# Side chains at the interface of a minibinder and a DUF3024 protein

The target, a DUF3024 domain-containing protein from Actinomycetes: MAAVSTPEIHVRRIASYCAGRVPNHLRDQVQVVHNVRGSAVTIIETRPPWDGSDGEWTRRPIAQLRYDRRRWRLWWPDRRNRWHAVDAPAAHSPDPLLEILDDPTRAPFW

The starting binder, 88 residues long: MDEALERIEFLLARLRRLAAEPGIDREFLYREFFRFVRVVADSLFDDAELFERMLDRVLEEASKALTPEQVEALREFVREVRRERRAQ

Structure prediction before any mutation:
């Protein structure tokens, strides 16, 4: 069977996580979105120009979840946006990895 | 007026307003403090006095708004940013 894509229910969970990262009333100042490409889902923070001008929103990758052989693994970007595997076990669903993103002892993600 | 300073003062004022907001999502606020430190590190790299002053100010604000665990994590990040600057 050809490896097609990530499980839809898992991608929806990642999307729900992203939506919950920003209080609704602040969504005009910052948003967290996801981008699916092949078997990878990238979490991205976007922000408008600080001065209120009508400019392009910045896009900063926060983390990437990669799906392989029914398991998810977590990756983080360095300052040059090169991806590195996080030292954590592969997981059957996104939730254990998303908890790592919210762990205050691992704050560098955000 | 230095544009970098203007931006930093705006962001600090914003951070203070968020911290004062009743019911603000505390994890969101915590992440906004880390973002401020990153902006200072990137924008004020060449101005040691202003760099240090802004980092001291954000740590002061953090002590009022964040849990002790969160403040300590931010202090550690600030120490790392300071080390990187000195290594240049």
């Amino acid at each position: 069977m050809a490896a097609v894509s990530t499980p839809e229910i898992h991608v929806r969970r990642i999307a729900s996580y992203c939506a919950g990262r920003v209080p609704n009333h602040l969504r005009d100042q910052v948003q967290v979105v996801h981008n699916v490409r092949g078997s990878a889902v990238t979490i991205i923070e976007t922000r408008p120009p600080w001065d209120g001008s009508d400019g392009e929103w910045t896009r900063r990758p926060i983390a990437q979840l990669r799906y392989d052989r029914r398991r998810w693994r977590l990756w983080w970007p360095d300052r040059r946006n090169r991806w590195h595997a996080v030292d954590a076990p592969a997981a059957h669903s996104p939730d254990p990895l998303l908890e790592i993103l919210d762990d205050p002892t691992r704050a560098p993600f955000w | 007026m230095d544009e970098a300073l203007e931006r930093i003062e705006f962001l600090l004022a914003r951070l203070r307003r968020l911290a004062a907001e009743p019911g603000i999502d505390r994890e969101f606020l915590y992440r906004e403090f880390f973002r401020f430190v990153r902006v200072v590190a990137d924008s004020l790299f060449d101005d040691a006095e202003l760099f240090e002053r802004m980092l001291d100010r954000v740590l002061e604000e953090a002590s009022k708004a964040l849990t002790p665990e969160q403040v300590e994590a931010l202090r550690e990040f600030v120490r790392e940013v300071r080390r990187e600057r000195r290594a240049q």

The site on the target includes a stretch from Arg21 to Val30, strands carrying Glu45, Arg47 and Arg60, loops bearing Trp50 and Arg79, and the tail from Asp102 to Trp110. The binder meets it mainly with helices 1 and 2.

All structures and binding changes here are computed, not measured in a laboratory. Swaps always refer to the binder, and each mutant is built from and compared with the baseline, the best design so far.

## Helix 1 and the loop after it

With A19V/E21D/E69Q/R79E, does the binder become less sticky toward the target?

Prediction: Yes, less sticky. In the binder's loop, Glu21 hydrogen-bonds to the target's His25 and rests against it. The shorter Asp21 keeps the bond but loses the packing, which may outweigh a new contact between binder Phe77 and target Pro108. Positions 19 and 79 make no lasting contact, and 69 only grazes the target.

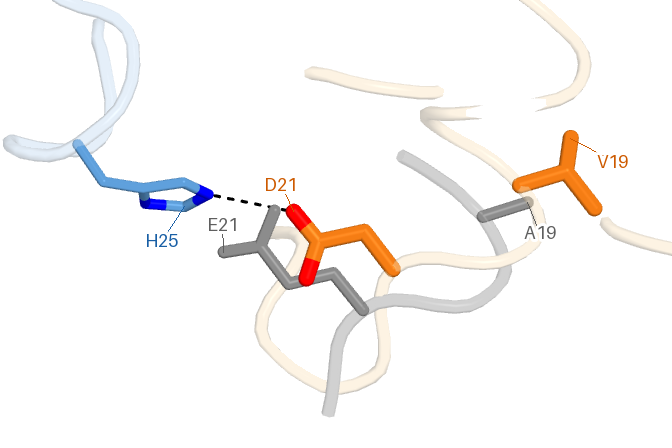
E21D and A19V with the target's His25; in the close-ups, old side chains are gray, new ones orange and target residues blue. Here and below, any dashes link polar atoms that lie close in one sampled model; a bond that most other predictions lack is treated as absent in the text.

Is binding increased, decreased or unchanged by E6V/R7L/R14L/E21L?

Prediction: Greatly decreased, with no reliable bound structure. Binder Glu6 and Arg7 lie against the target's Trp50, while Arg14 and Glu21 hydrogen-bond to its Gln29 and His25. Hydrocarbon side chains cannot make those bonds, a plausible reason for the loss.

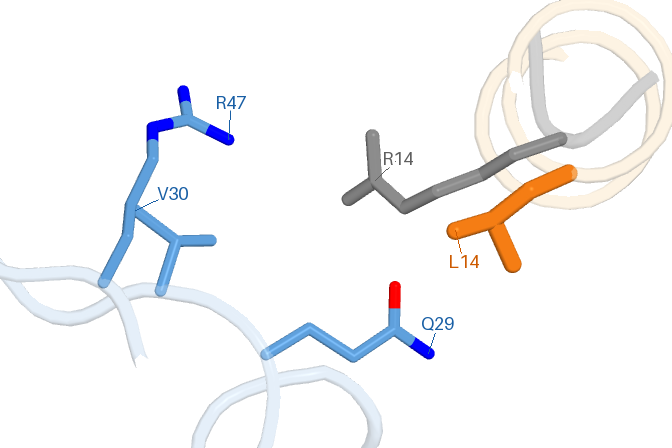
R14L laid onto the baseline's pose, with the target's Gln29, Val30 and Arg47.

Does E6Q/F10I make the binder stickier?

Prediction: No, less sticky. Both helix 1 positions still touch the target's Trp50, and binder Glu3 and Phe77 gain contacts, so the contacts alone do not explain the drop. Branched isoleucine may suit the flat tryptophan ring less well than phenylalanine does.

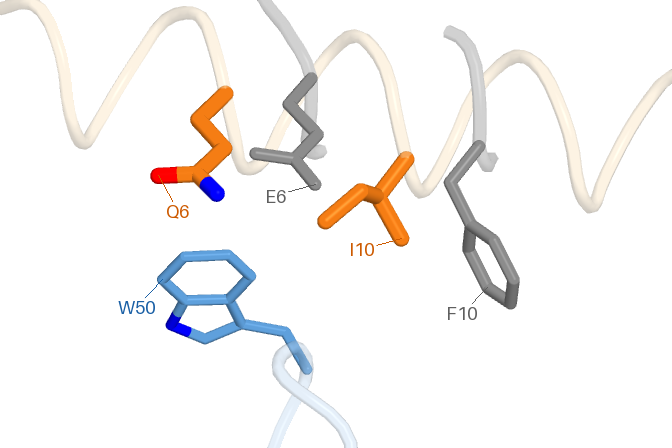
E6Q and F10I with the target's Trp50.

## Where helices 1 and 2 cross the site

Does L18F/F34R hurt binding?

Prediction: Yes, severely, and no convincing complex emerges. In the baseline, Leu18 of helix 1 meets the target's Leu26, and Phe34 of helix 2 meets its Ala107. A larger ring could crowd the first contact, while arginine brings charge to the nonpolar second one. Either could be responsible.

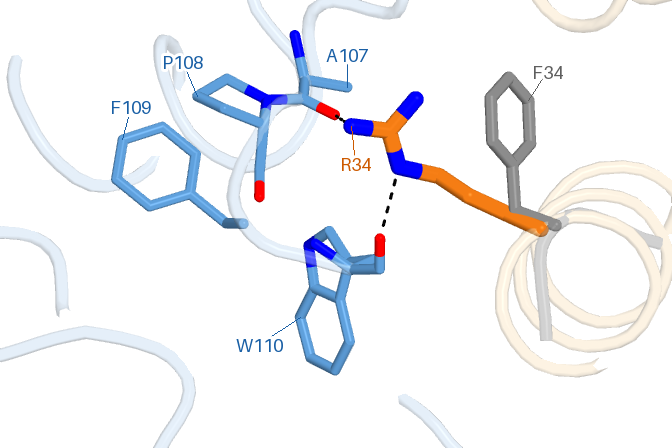
F34R with the target's Ala107, Pro108, Phe109 and Trp110.

Is the F10Y/L18F/F28W mutant less sticky?

Prediction: Yes, much less, and its placement on the target is uncertain. All three swaps add bulk. Phe28 of helix 2 nestles among the target's Val22, Pro23, Leu26 and Val30, where tryptophan may not fit. L18F recurs from the previous mutant, making it a suspect too.

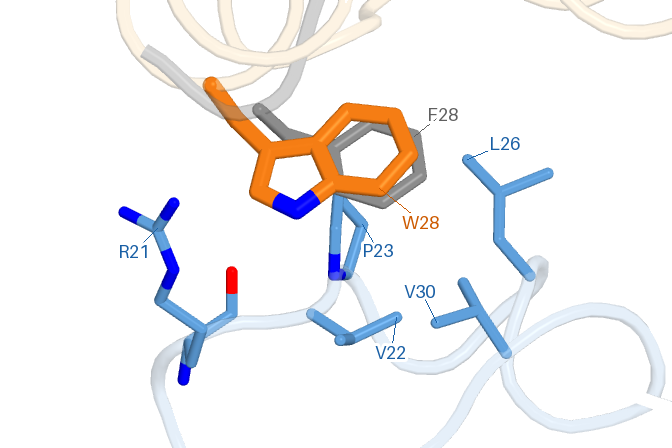
F28W with the target's Arg21, Val22, Pro23, Leu26 and Val30.

How would you classify binding after E6Q/R14Y/E21R/Y30L: increased, decreased or unchanged?

Prediction: Sharply decreased, without a dependable binding arrangement. The swaps replace the binder's hydrogen-bond partners for the target's Gln29 (Arg14), His25 (Glu21) and Pro104 backbone (Tyr30). Disturbing them together probably costs too much, though no single swap can be blamed.

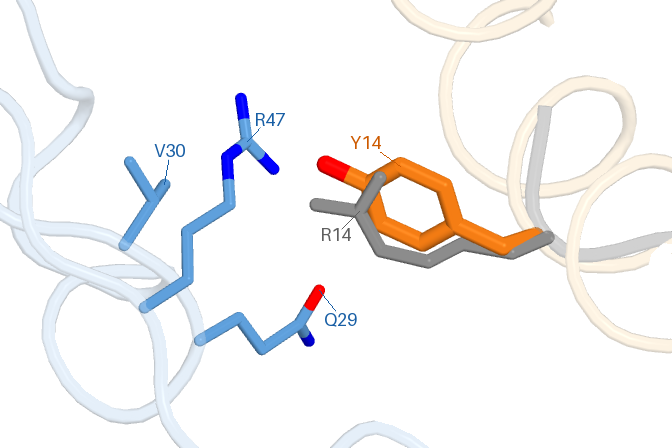
R14Y laid onto the baseline's pose, with the target's Gln29, Val30 and Arg47.

Does F28Y/A73E give a stickier binder?

Prediction: No, a far less sticky one. Binder Tyr28 keeps the target's Val22, Pro23 and Leu26 but loses Val30, suggesting that a hydroxyl sits poorly in this greasy patch. On helix 4, Glu73 brushes the target's Thr105 where alanine brushed Pro104, and may contribute. A new salt bridge from binder Arg35 to target Glu45 does not compensate.

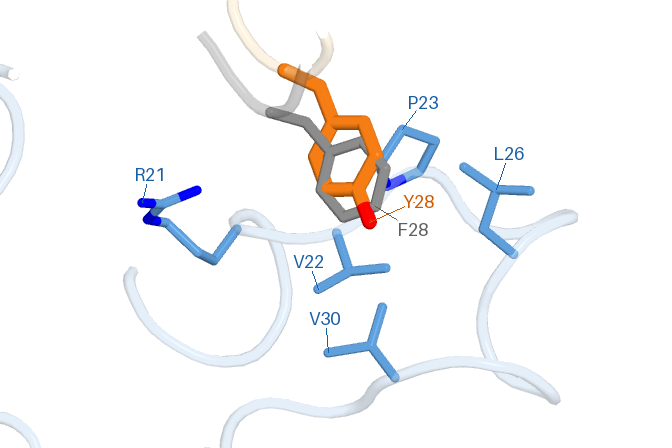
F28Y with the target's Arg21, Val22, Pro23, Leu26 and Val30.

Is E6H/D25I/F34L/R38Q harmful to binding?

Prediction: Yes, very, leaving no trustworthy model of the complex. Leu34 removes the binder's ring beside the target's Ala107, and Gln38 may be too short to keep arginine's hydrogen bond to the backbone of target Trp110. The swaps at 6 and 25, near the target's Trp50 and Pro23, could also matter.

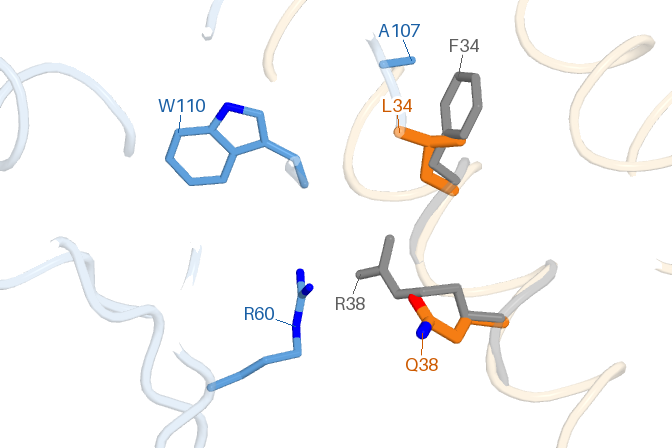
R38Q and F34L laid onto the baseline's pose, with the target's Arg60, Ala107 and Trp110.

## The target's Trp50 and Arg79 loops

With E6R/R7H/L11E/E69Q, does the binder lose stickiness?

Prediction: No, it becomes stickier, and this mutant is the new baseline. Binder Arg6 and His7 keep their predecessors' contact with the target's Trp50, and Glu11 now grazes it. Arginine and histidine both have flat groups that can lie along an aromatic ring, which may help. Still, the contacts change little and single out no swap; E69Q also appears in the first mutant, which loses.

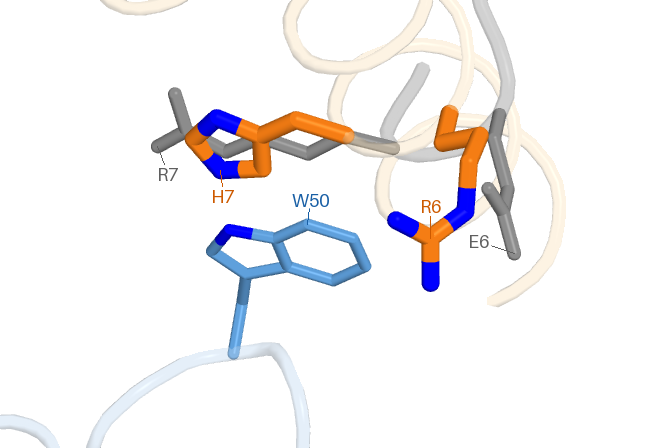
R7H and E6R with the target's Trp50.

Does E11D/A41R leave binding increased, decreased or unchanged?

Prediction: Decreased. The binder's shorter Asp11 no longer reaches the target's Trp50. On helix 2, Ala41 lies near the target's Arg79, whereas Arg41 skims its Trp110 instead, perhaps repelled by the like charge. New contacts from binder Arg35 to target Glu45 and binder Asp42 to target Arg79 are not enough.

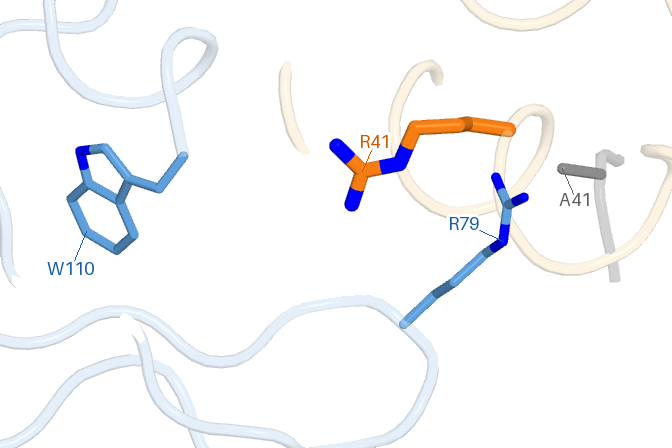
A41R with the target's Arg79 and Trp110.

## The strand carrying the target's Arg47

Does R35F/D47N make the binder stickier?

Prediction: Yes, stickier, so both swaps join the baseline. Arg35 of helix 2 presses against the target's Arg47, positive beside positive. Phenylalanine keeps the contact without the repulsion and offers a ring that suits a cation. Binder Arg14 and Arg38 also settle against the target's Gln29 and Arg60. The binder's Asn47 sits in a loop with no lasting contact, so R35F is the likelier cause.

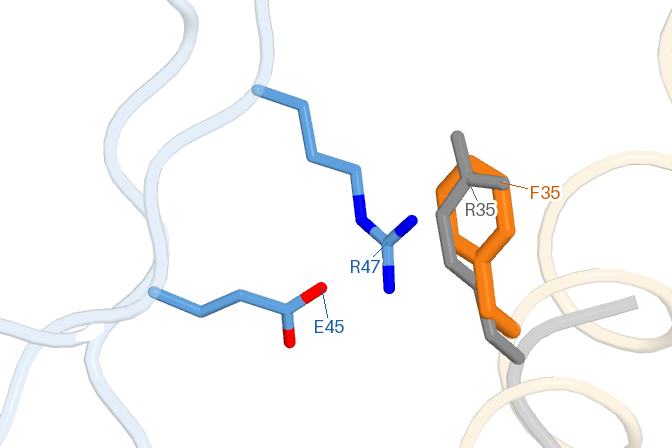
R35F with the target's Glu45 and Arg47.

Does E27G/F35H/R57Q hurt binding?

Prediction: No, it helps, and all three swaps are carried forward. Binder His35 still lies against the target's Arg47 and adds a hydrogen bond, which a neutral histidine can accept and phenylalanine cannot. Binder Phe34 and Ala73 also gain packing with the target's Trp110 and Pro104. Positions 27 and 57 stay clear of the target, though indirect effects are possible.

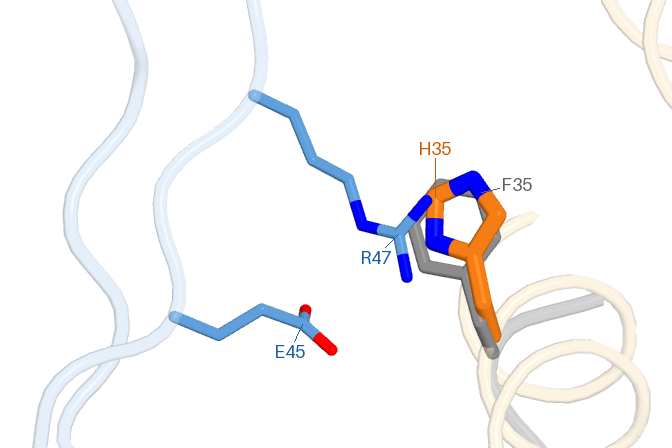
F35H with the target's Glu45 and Arg47.

## The nonpolar patch and the edges of the site

Does R6H/F28H/R31Y/A41S leave the binder less sticky?

Prediction: Yes, less sticky. Binder His28, like tyrosine before it, loses the target's Val30. On the same helix, Tyr31 still touches the target's Arg21 and Trp110 but gives up arginine's hydrogen bond to the Arg21 backbone and its salt bridge with target Asp102. These losses seem to outweigh relief from nearby like charges, His6's closer contact with target Trp50 and Ser41's hydrogen bond to target Arg79.

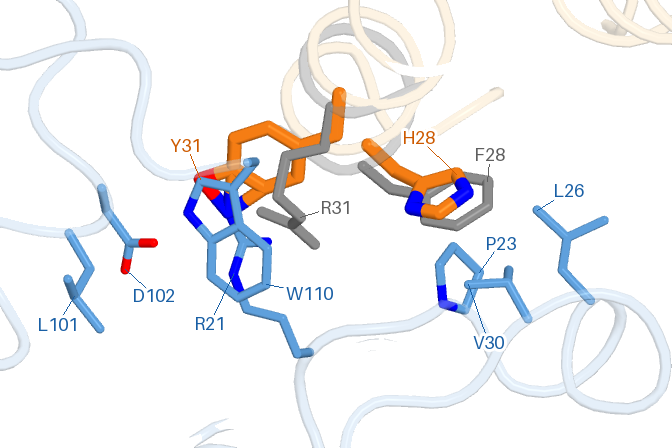
R31Y and F28H with the target's Arg21, Pro23, Leu26, Val30, Leu101, Asp102 and Trp110.

Classify binding after E3R/F10Y/A41L/E84Q as increased, decreased or unchanged.

Prediction: Essentially unchanged, so the baseline stays. Binder Arg3 leans on the target's Trp50 and forms a salt bridge with its Asp51, while Tyr10 keeps the Trp50 contact. Leu41 gains packing against the target's Arg79, but Gln84 on helix 4 trades packing and a salt bridge with that arginine for a hydrogen bond. Gains and losses may cancel.

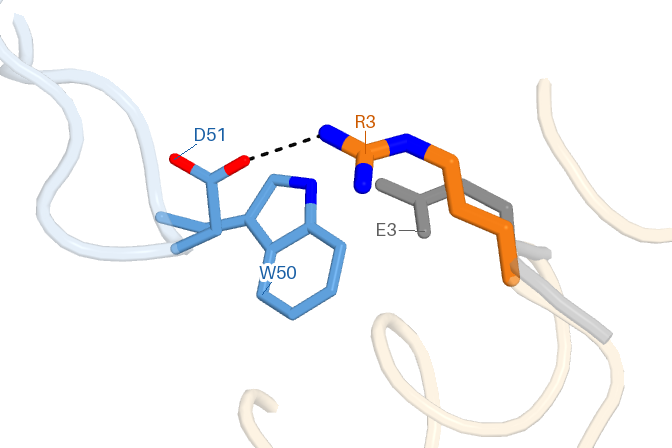
E3R with the target's Trp50 and Asp51.

Is the binder stickier with E3W/R14T/F28R/H35W?

Prediction: No, far less sticky, with no credible bound arrangement. Binder Arg28 would bring a charge into the target's nonpolar patch. Thr14 is probably too short to reach the target's Gln29, and Trp35 cannot accept a hydrogen bond from its Arg47 as histidine can. The part played by binder Trp3, near target Trp50, is unclear.

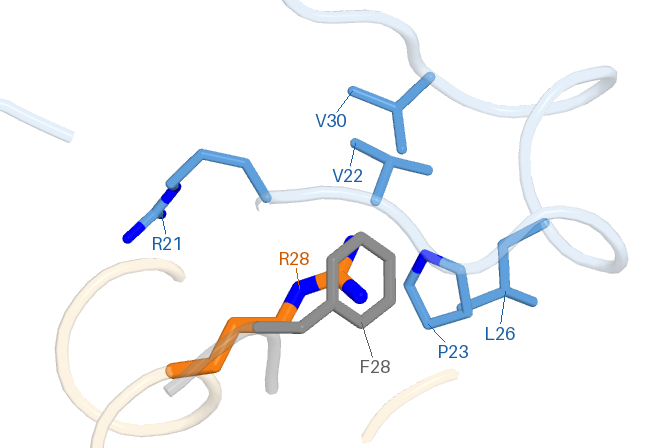
F28R with the target's Arg21, Val22, Pro23, Leu26 and Val30.

Does H7F/A41G/Q69A/E76A harm binding?

Prediction: No, it is about the same, and the swaps are not kept. Binder Phe7 rests on the target's Trp50 as histidine does, and Gly41 still grazes its Arg79. Ala69 loosens the contact with target Pro104, and position 76 makes no lasting contact. These positions appear fairly tolerant.

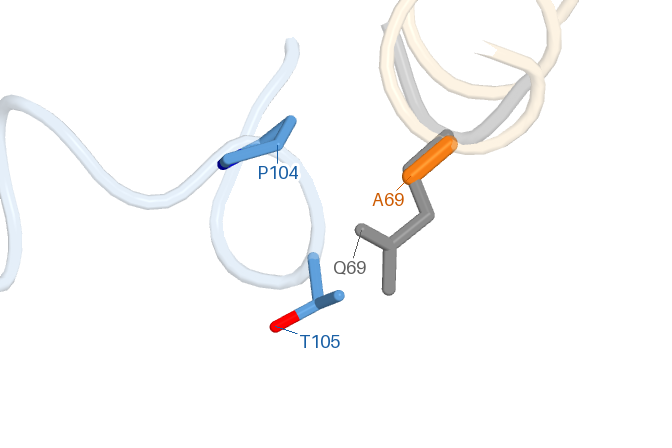
Q69A with the target's Pro104 and Thr105.

## What the target wants from a binder

The best design overall is the E27G/F35H/R57Q mutant, which differs from the start by E6R/R7H/L11E/E27G/R35H/D47N/R57Q/E69Q. It is predicted to bind far better than the starting binder, with a confidently modelled interface.

Its sequence: MDEALRHIEFELARLRRLAAEPGIDRGFLYREFFHFVRVVADSLFDNAELFERMLDQVLEEASKALTPQQVEALREFVREVRRERRAQ

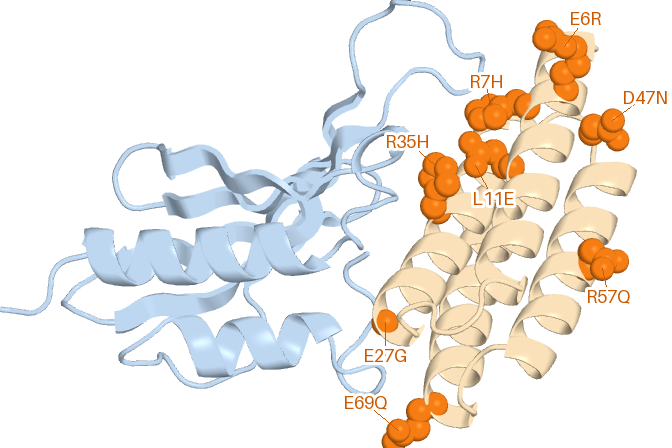
The whole final complex, with the target pale blue, the binder pale orange and side chains that differ from the start as orange spheres.

The predictions favor phenylalanine at binder position 28, in the target's Val22, Pro23, Leu26 and Val30 patch, with Leu18 alongside and Phe34 against the target's Pro108 and Trp110. Every mutant altering one of these three fares worse, although each carries other swaps too. Rings at binder positions 7 and 10 suit the target's Trp50, apparently with some freedom in which ring is used.

Facing the target's Arg47, the predictions favor a modest, uncharged ring at position 35, preferably histidine, with binder Glu32 supplying a salt bridge. They also favor keeping the binder's long polar side chains: Arg14 for the target's Gln29, Glu21 for His25, Arg31 for Asp102 and the Arg21 backbone, and Arg38 for the Trp110 backbone. At the edge, binder Asp42 and Glu84 pair with target Arg79, while helix 4 covers target Pro104 and Pro108.

The changes to avoid, on these predictions, are extra bulk or polarity in the nonpolar patch, shorter or greasy replacements for the hydrogen-bonding residues, and arginine at positions 35 or 41, where the target already presents a positive charge.